Designing an antibody Fv against a GIY-YIG domain-containing protein

The target is a GIY-YIG domain-containing protein from Candidatus Omnitrophota.

Target sequence (residues written without a prefix): MRRKTLVVRKESKREGRFWAYIVECIDGTYYTGFTNDLEKRIKRHNDGLASKYTRSRLPVKFVWTKEYRQLGLALKAEIMIKGLTRLQKESLVKGKQL

Starting Fv (heavy chain H:, light chain L:, each numbered sequentially): VH: EVKLHQSGAELVNPGASVKISCKAPGYGSDNAPTEWVKQRPGHGLEWIGEILPSIGKANYNEKFKDKATFTADTSSNTAYMQLSSLTSDDSAVYYCAKGVYSYWGQGTTVTVSS VL: DIELTQSPSSMYASLGERVTITCKASQDISDRLNWFQQKPGKSPKTLIYHTSRLNDGVPSRFSGSGSGQDYSLIISSLEFEDMGIYYCLQRVGRPPTFGGGTKLELK

The predicted pose of the binder on its target:
């Protein structure tokens, strides 16, 4: 029997460890992103190398993360979270349902 | 509503270690940092540090980096703080908090005997 | 570290009195100040976040104000249940730091 992994036929189905996240900036605003390495990503943000938005609002720190096993799921989560209002993001950070 | 439940009071000898638990049943306890705070009588509140349970990443206040060690067990929604090499200065009430201080544990009293 | 200096360290006040507690930061914290109440034998409870936003369930007699380095918590008409210790917190600097507390006692 040929070994069938659910390894990605396209990049969006790539398996691994991925995260969607929210960081809090120094001015209190939120920034939403995704990554395959939270430690490297927060370092890139705080080194001013990750995004224009956070670069002018350092330091940043994680206030919410969620792990996904497929790249496409993490990207989908990032898009959904970016569409939330500030109050909805606050509720998510506080552990409430949206 | 999320409620944080901490382990019970500890009476310990100098030089010993203690491990305090903080259980957060309900919404994804691994999704947000767990913060740890020390309160000594008459000394107010001190931030010890935090752990992001999803990857086990801890950030410590420099004052406590050789005193406290954070771990987390996401399967049980429980975070832990171990205090080592206990002295009388470590006698305090210790709190956990989550959701940017939206939820607090009830506190764990640690008493280091003389 | 950013130091938060609360004033007064303790006070007595009468029922119905207007109470003002101040918190001064050693540097600008950009309106990012939280206030907590701790009743005897209890854990802290969030009253106000982001300088002036009341947390859910907090009575409207509580208010917060300030900017830059200077912040205040105001109780417009003191009630018996308001006795306890009040703390301010900043999370702008690393590490986060608390004020030394203000003990509020009934006269």
């Amino acid at each position: 029997m040929r070994r069938k992994t659910l390894v990605v036929r396209k990049e969006s189905k790539r398996e691994g460890r991925f995260w969607a996240y929210i960081v809090e900036c120094i001015d209190g605003t939120y920034y939403t992103g995704f990554t395959n390495d939270l430690e490297k990503r927060i370092k890139r943000h705080n080194d001013g190398l990750a995004s224009k938005y956070t670069r002018s609002r350092l330091p940043v720190k994680f206030v919410w993360t969620k792990e996904y096993r497929q790249l496409g799921l993490a990207l989908k989560a990032e898009i959904m979270i970016k569409g939330l209002t500030r109050l909805q993001k606050e509720s998510l950070v506080k552990g409430k349902q949206l | 509503e999320v409620k944080l439940h901490q382990s019970g009071a500890e009476l310990v000898n100098p030089g010993a270690s203690v491990k305090i638990s903080c259980k957060a049943p309900g919404y994804g306890s691994d999704n947000a940092p767990t913060e740890w705070v020390k309160q000594r009588p008459g000394h107010g509140l001190e931030w010890i540090g935090e752990i992001l349970p999803s990857i086990g990443k801890a950030n410590y206040n420099e004052k406590f980096k050789d005193k406290a060690t954070f771990t987390a067990d996401t399967s049980s929604n429980t975070a832990y703080m171990q205090l080592s090499s206990l002295t009388s200065d470590d006698s305090a009430v210790y709190y956990c908090a989550k959701g940017v201080y939206s939820y607090w544990g009830q506190g764990t009293t640690v008493t280091v005997s003389s | 570290d950013i130091e938060l200096t609360q004033s007064p360290s303790s006070m007595y006040a009468s029922l119905g009195e207007r109470v003002t507690i101040t918190c001064k930061a050693s540097q600008d914290i950009s309106d990012r100040l939280n206030w907590f109440q701790q009743k005897p034998g209890k854990s802290p409870k969030t009253l106000i976040y982001h300088t002036s936003r009341l947390n859910d369930g907090v009575p409207s007699r509580f208010s917060g104000s300030g900017s830059g380095q200077d912040y205040s918590l105001i109780i417009s008409s003191l009630e018996f249940e308001d006795m306890g210790i009040y703390y301010c917190l900043q999370r702008v600097g690393r590490p986060p730091t608390f004020g030394g507390g203000t003990k509020l006692e009934l006269k």

All structures and binding effects here are computed rather than measured, and may be mistaken.

1. Problem: Is the H:N31Q/H:A32Q variant predicted to bind the target less or more avidly than the starting design? Solution: More avidly, and it becomes the best design so far. In CDR-H1, H:Q31 keeps the asparagine's backbone hydrogen bond with T65, adds a hydrogen bond to W64 and reaches K66. Its extra length probably suits this target strand. H:Q32 grazes W64, L92 and G95 as well as the alanine's neighbours V63 and V93, and L:Y49 settles against E90. Neither substitution can be credited alone.

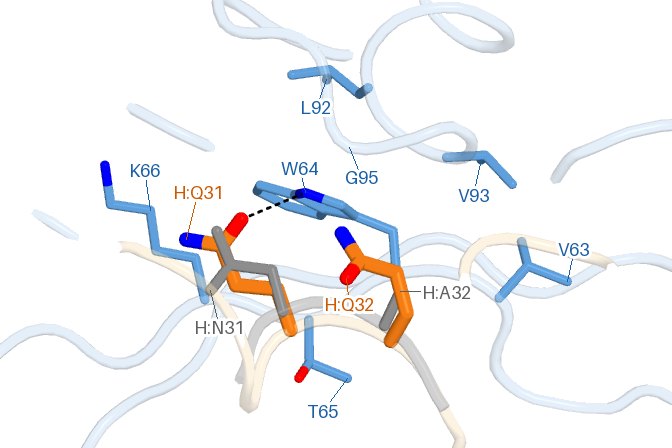
H:N31Q/H:A32Q near W64, T65 and V93, with old side chains gray, new ones orange and target residues blue. Dashes in these pictures mark polar contacts in a single prediction; the text goes by what most predictions agree on, which may be fewer bonds.

2. Problem: Does H:V100Y/L:R32L/L:V92R hurt predicted binding? Solution: No, it helps, and all three substitutions are carried forward. In CDR-H3, valine lies against V63 and V93, whereas H:Y100 retains V93 and hydrogen bonds to E24 and Y30. In CDR-L1, leucine keeps contact with G28 but gives up arginine's salt bridge to E24 and hydrogen bond to the I26 backbone. In CDR-L3, L:R92 rests against I26, which valine only brushes. H:Q32 also gains a hydrogen bond to the L92 backbone. Tyrosine may compensate for the lost salt bridge by giving E24 a new partner.

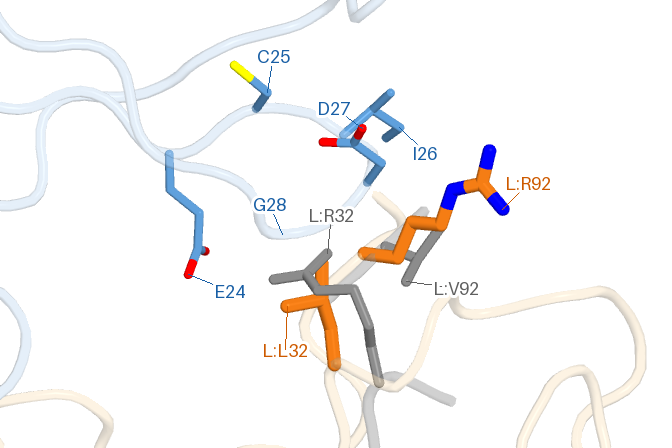
L:R32L/L:V92R beside E24, I26, D27 and G28.

3. Problem: Does H:S102A/L:Y49N push predicted affinity up or down? Solution: Down, sharply, so the trial 2 design stays. In CDR-H3, alanine sits closer against K94 than serine does, but framework L:N49 hardly reaches that lysine, which the tyrosine lies against. Losing an aromatic surface for the lysine's long aliphatic stem may be costly. H:Q32 also loses its contacts with L92 and V93, and H:K57 its salt bridge to E39.

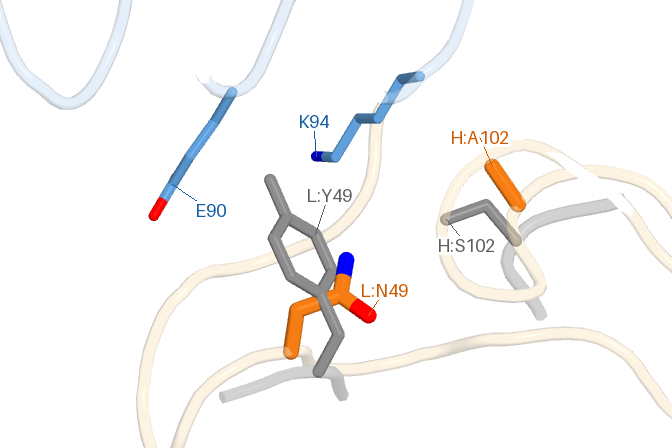
H:S102A/L:Y49N near E90 and K94.

4. Problem: Should H:L52D/H:Y103D/L:S30R bind less or more avidly than the best design so far? Solution: Far less avidly, by prediction, and it is dropped. The variant cannot be placed reliably on the target, so only the old contacts offer clues. H:L52 in CDR-H2 lies against F62, H:Y103 touches K94 and hydrogen bonds to its backbone, and L:S30 meets D27. Aspartate is plausibly a poor replacement for either large side chain, especially beside nonpolar F62.

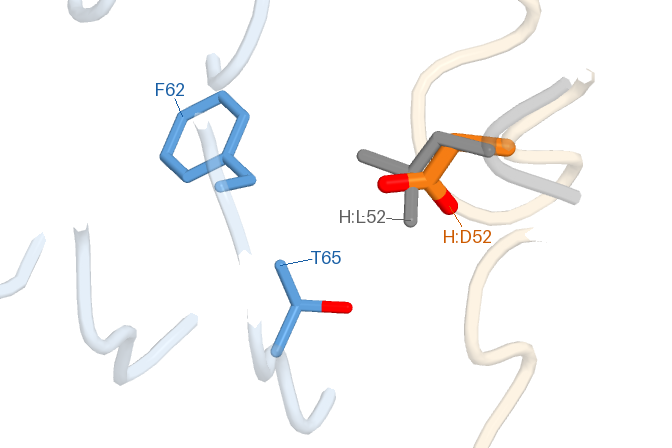
H:L52D near F62 and T65, overlaid on the earlier design's pose.

5. Problem: Is H:E50I/H:K57R expected to hurt binding? Solution: Yes, badly, and the pair is discarded. No dependable binding arrangement emerges. Both original CDR-H2 residues form salt bridges, H:E50 with K61 and H:K57 with E39. Arginine preserves the charge, whereas isoleucine removes a partner for K61, making H:E50I the likelier cause.

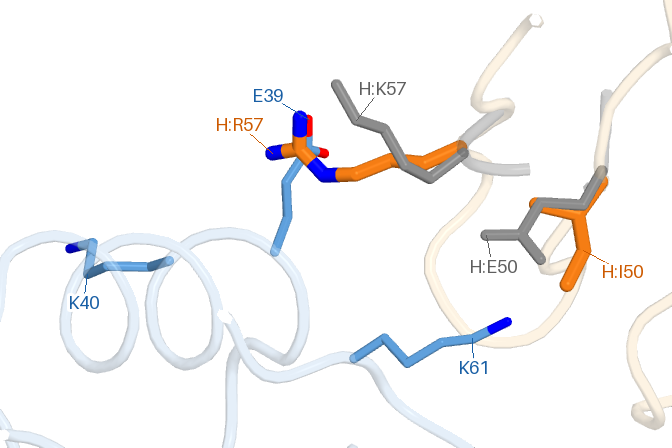
H:E50I/H:K57R near E39 and K61, overlaid on the earlier design's pose.

6. Problem: Which way does H:K57R/L:P96Q move the computed affinity? Solution: Up, making this the best design so far. H:R57 keeps the salt bridge to E39, and L:Q96 in CDR-L3 grazes K61, where proline has no lasting target contact. H:S102 closes against K94, but the salt bridges from H:E35 to K61 and from L:D56 to K96 disappear. These contacts do not clearly explain the gain. Arginine's acceptability here does add to the suspicion of H:E50I in trial 5.

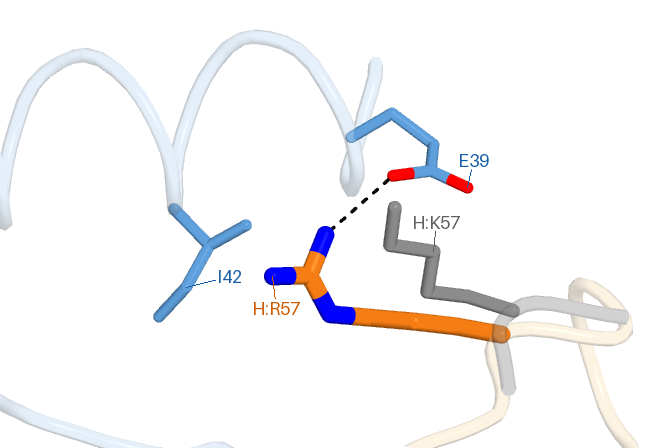
H:K57R beside E39 and I42.

7. Problem: Is H:D30Y/L:S30G/L:R91K modelled as binding less or more avidly than the best design so far? Solution: Much less avidly, so the trial 6 design stays. In CDR-L3, lysine preserves arginine's salt bridge to E24 and its unfavorable closeness to positive K61, but a backbone hydrogen bond with K61 is lost. Glycine loosens the CDR-L1 contact with D27. H:Y30 only skims T65, K66 and E67, little more than aspartate's light touch on T65. The added ring seems to offer little in return for these losses.

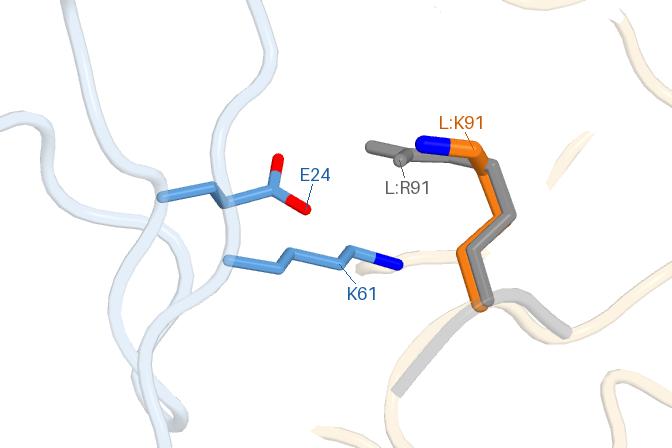
L:R91K with E24 and K61.

8. Problem: Does H:G99A/L:L32Y harm predicted binding? Solution: Yes, severely, and it is set aside. The variant has no trustworthy placement. Beforehand, H:G99 in CDR-H3 just brushes V93 and K94, and L:L32 sits against G28. Both substitutions add bulk, so crowding is possible, and losing glycine could also restrict the loop's shape.

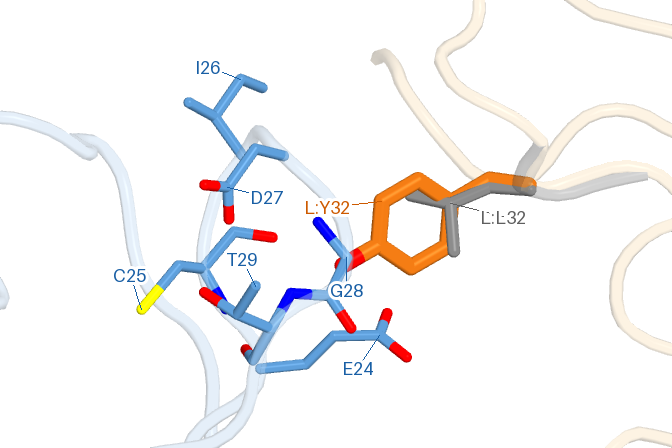
L:L32Y near E24, D27 and G28, overlaid on the earlier design's pose.

9. Problem: Would you expect H:Q32W/H:S102W to raise or lower affinity? Solution: Lower it greatly, the prediction says, and neither substitution is kept. The complex is too uncertain to show new contacts. H:Q32 had hydrogen bonded to the L92 backbone and touched V93, while H:S102 lay against K94. Two tryptophans may be too large for the space around this helix end.

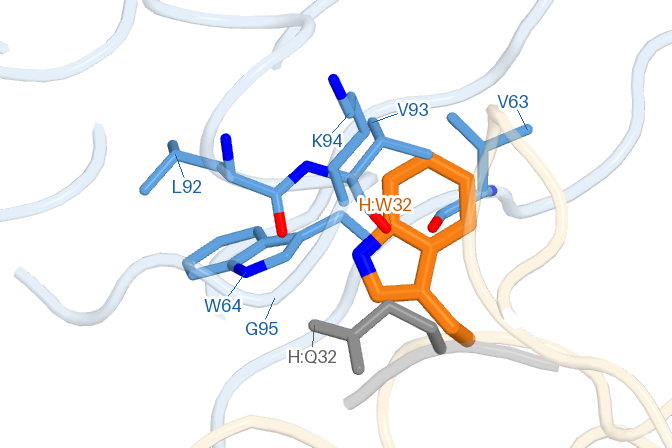
H:Q32W near W64, L92 and V93, overlaid on the earlier design's pose.

10. Problem: Is H:Q32L/H:Y100T/L:R91N predicted to bind less or more avidly than the best design so far? Solution: Far less avidly, and it is dropped. Its position on the target is unresolved. Leucine has no side-chain donor for the L92 backbone, threonine is probably too short to reach E24 and Y30, and asparagine lacks the charge for a salt bridge to E24. Weakening both partners of E24 at once is a plausible cause.

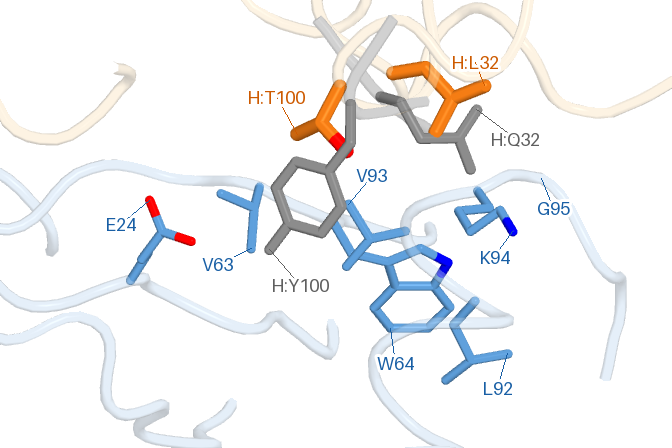
H:Q32L/H:Y100T near E24, L92 and V93, overlaid on the earlier design's pose.

11. Problem: Does H:I55N/H:R57V/L:N55W hurt binding in the model? Solution: Yes, greatly, so the best design so far is unchanged. In CDR-H2, asparagine keeps isoleucine's contact with L38 but loses E39, and valine touches E39 without arginine's salt bridge. In CDR-L2, tryptophan leans on K94 in place of asparagine's hydrogen bond. L:D56 loses its salt bridge to K94, although L:Y49 gains a hydrogen bond there. Nonpolar contact appears a poor exchange for pairing with these charged residues.

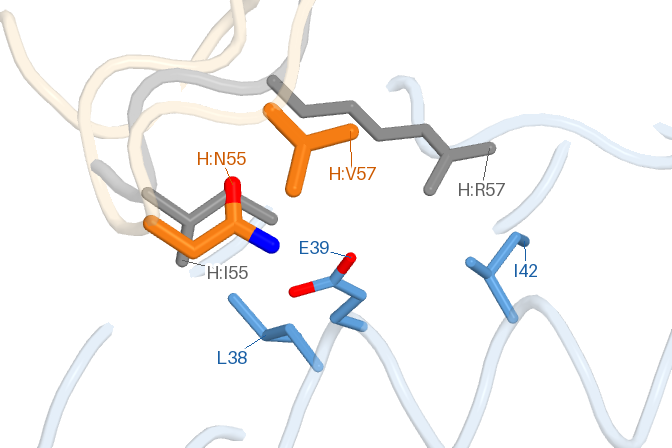
H:I55N/H:R57V beside L38, E39 and I42.

12. Problem: Does H:Y27K/H:Y100K send predicted affinity up or down? Solution: Down, and the pair is not kept. Either residue at H:27 in CDR-H1 only grazes Q97. H:K100 retains the Y30 hydrogen bond and V93 contact and forms salt bridges to E24 and E90, but it also approaches positive R86. L:Y49 exchanges its hydrogen bond to E90 for one to K94. Repulsion and the cost of burying a charge may outweigh the new salt bridges.

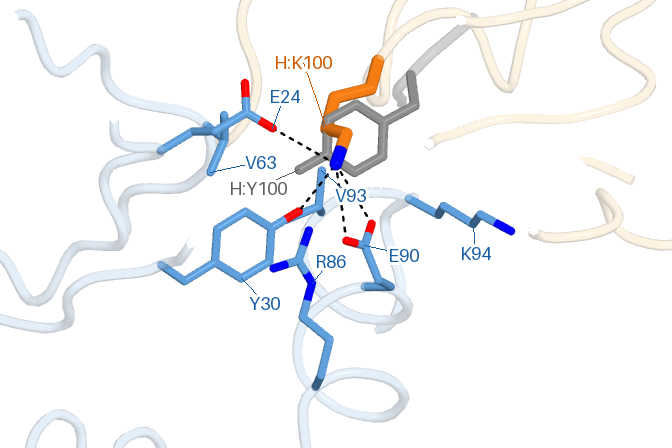
H:Y100K among E24, Y30, R86, E90 and V93.

13. Problem: Should H:G99Q/H:Y100F/H:Y103V bind less or more avidly than the best design so far? Solution: Less avidly in the prediction, and it is discarded. H:Q99 presses against V93 and K94 more than glycine does, while H:V103 loses tyrosine's faint contacts with K94 and G95. H:F100 lies against V63 and V93 but has no hydroxyl for E24 and Y30. The hydrogen bonds from H:Q32 to L92 and from L:Y49 to E90 also vanish. Extra nonpolar contact apparently fails to replace these bonds.

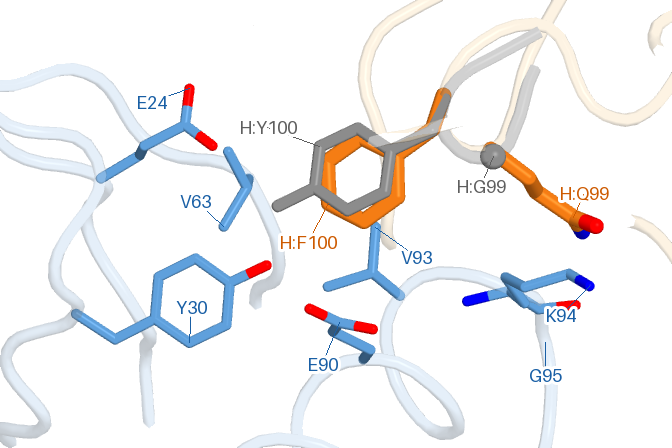
H:G99Q/H:Y100F near E24, Y30, V93 and K94.

14. Problem: Is H:Q31N/H:Y100F expected to hurt binding? Solution: Yes, by a large margin, and it is dropped. Asparagine retains the backbone hydrogen bond with T65 and still touches W64 and K66, but loses the hydrogen bond to W64. Phenylalanine again keeps V93 while losing E24 and Y30, and H:Q32 again loses its bond to L92. The result suggests that the glutamine's reach, the tyrosine's hydroxyl or both matter.

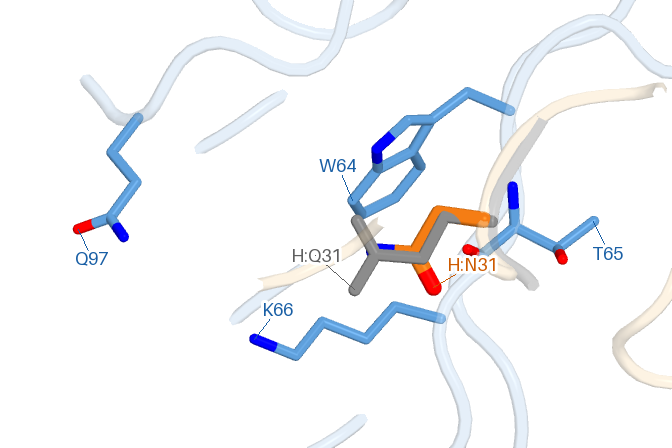
H:Q31N beside W64, T65 and K66.

15. Problem: Does L:N55D/L:R92L push the modelled affinity up or down? Solution: Down, steeply, and neither substitution is kept. Aspartate turns the hydrogen bond with K94 into a salt bridge. Leucine still touches I26 but cannot make arginine's hydrogen bond to its backbone. That loss may matter, as may placing a new negative charge next to L:D56, though the contacts do not fully explain so large a drop.

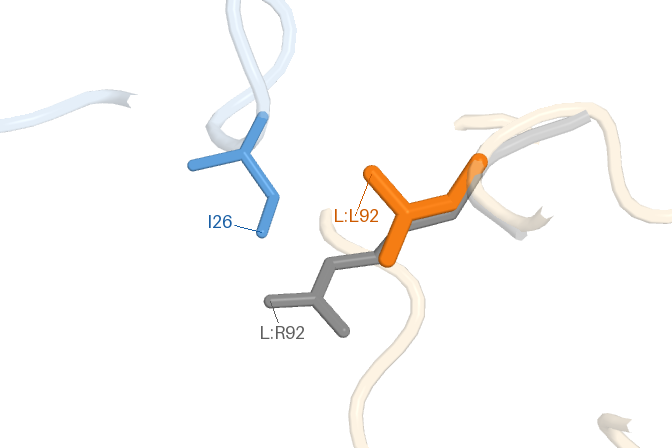
L:R92L beside I26.

The best design overall comes from trial 6 and is predicted to bind far better than the starting design. It carries H:N31Q/H:A32Q/H:K57R/H:V100Y and L:R32L/L:V92R/L:P96Q.

Final sequence: VH: EVKLHQSGAELVNPGASVKISCKAPGYGSDQQPTEWVKQRPGHGLEWIGEILPSIGRANYNEKFKDKATFTADTSSNTAYMQLSSLTSDDSAVYYCAKGYYSYWGQGTTVTVSS VL: DIELTQSPSSMYASLGERVTITCKASQDISDLLNWFQQKPGKSPKTLIYHTSRLNDGVPSRFSGSGSGQDYSLIISSLEFEDMGIYYCLQRRGRPQTFGGGTKLELK

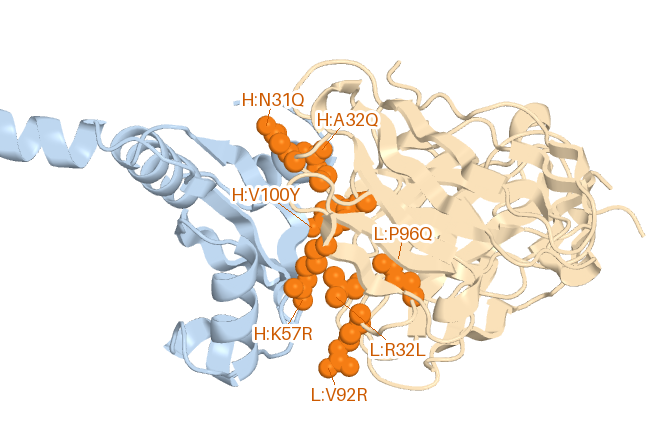
The final complex, with the target pale blue, the binder pale orange and side chains that differ from the start as orange spheres.

What does this target want from a binder? Because substitutions come in groups, the preferences at single positions are inferences. The predictions favor side chains that combine close contact with hydrogen bonding: glutamine at H:31 for W64 and T65, glutamine at H:32 for L92 and V93, tyrosine at H:100 for E24, Y30 and V93, and arginine at L:92 for I26. They favor positive partners for the target's glutamates, with L:R91 at E24, H:R57 at E39 and L:R53 at E90, and the negative H:E50 near K61. Around K94, they favor aromatic L:Y49, small H:S102, polar L:N55 and acidic L:D56. Nonpolar H:P33, H:L52, H:I55 and L:L32 cover V63, F62, L38 and G28, respectively.

The predictions argue against removing the hydroxyl at H:100 or placing a positive charge there near R86, trading salt bridges for nonpolar contact, putting aspartate against F62, and adding bulky rings at H:32, H:102 or L:32.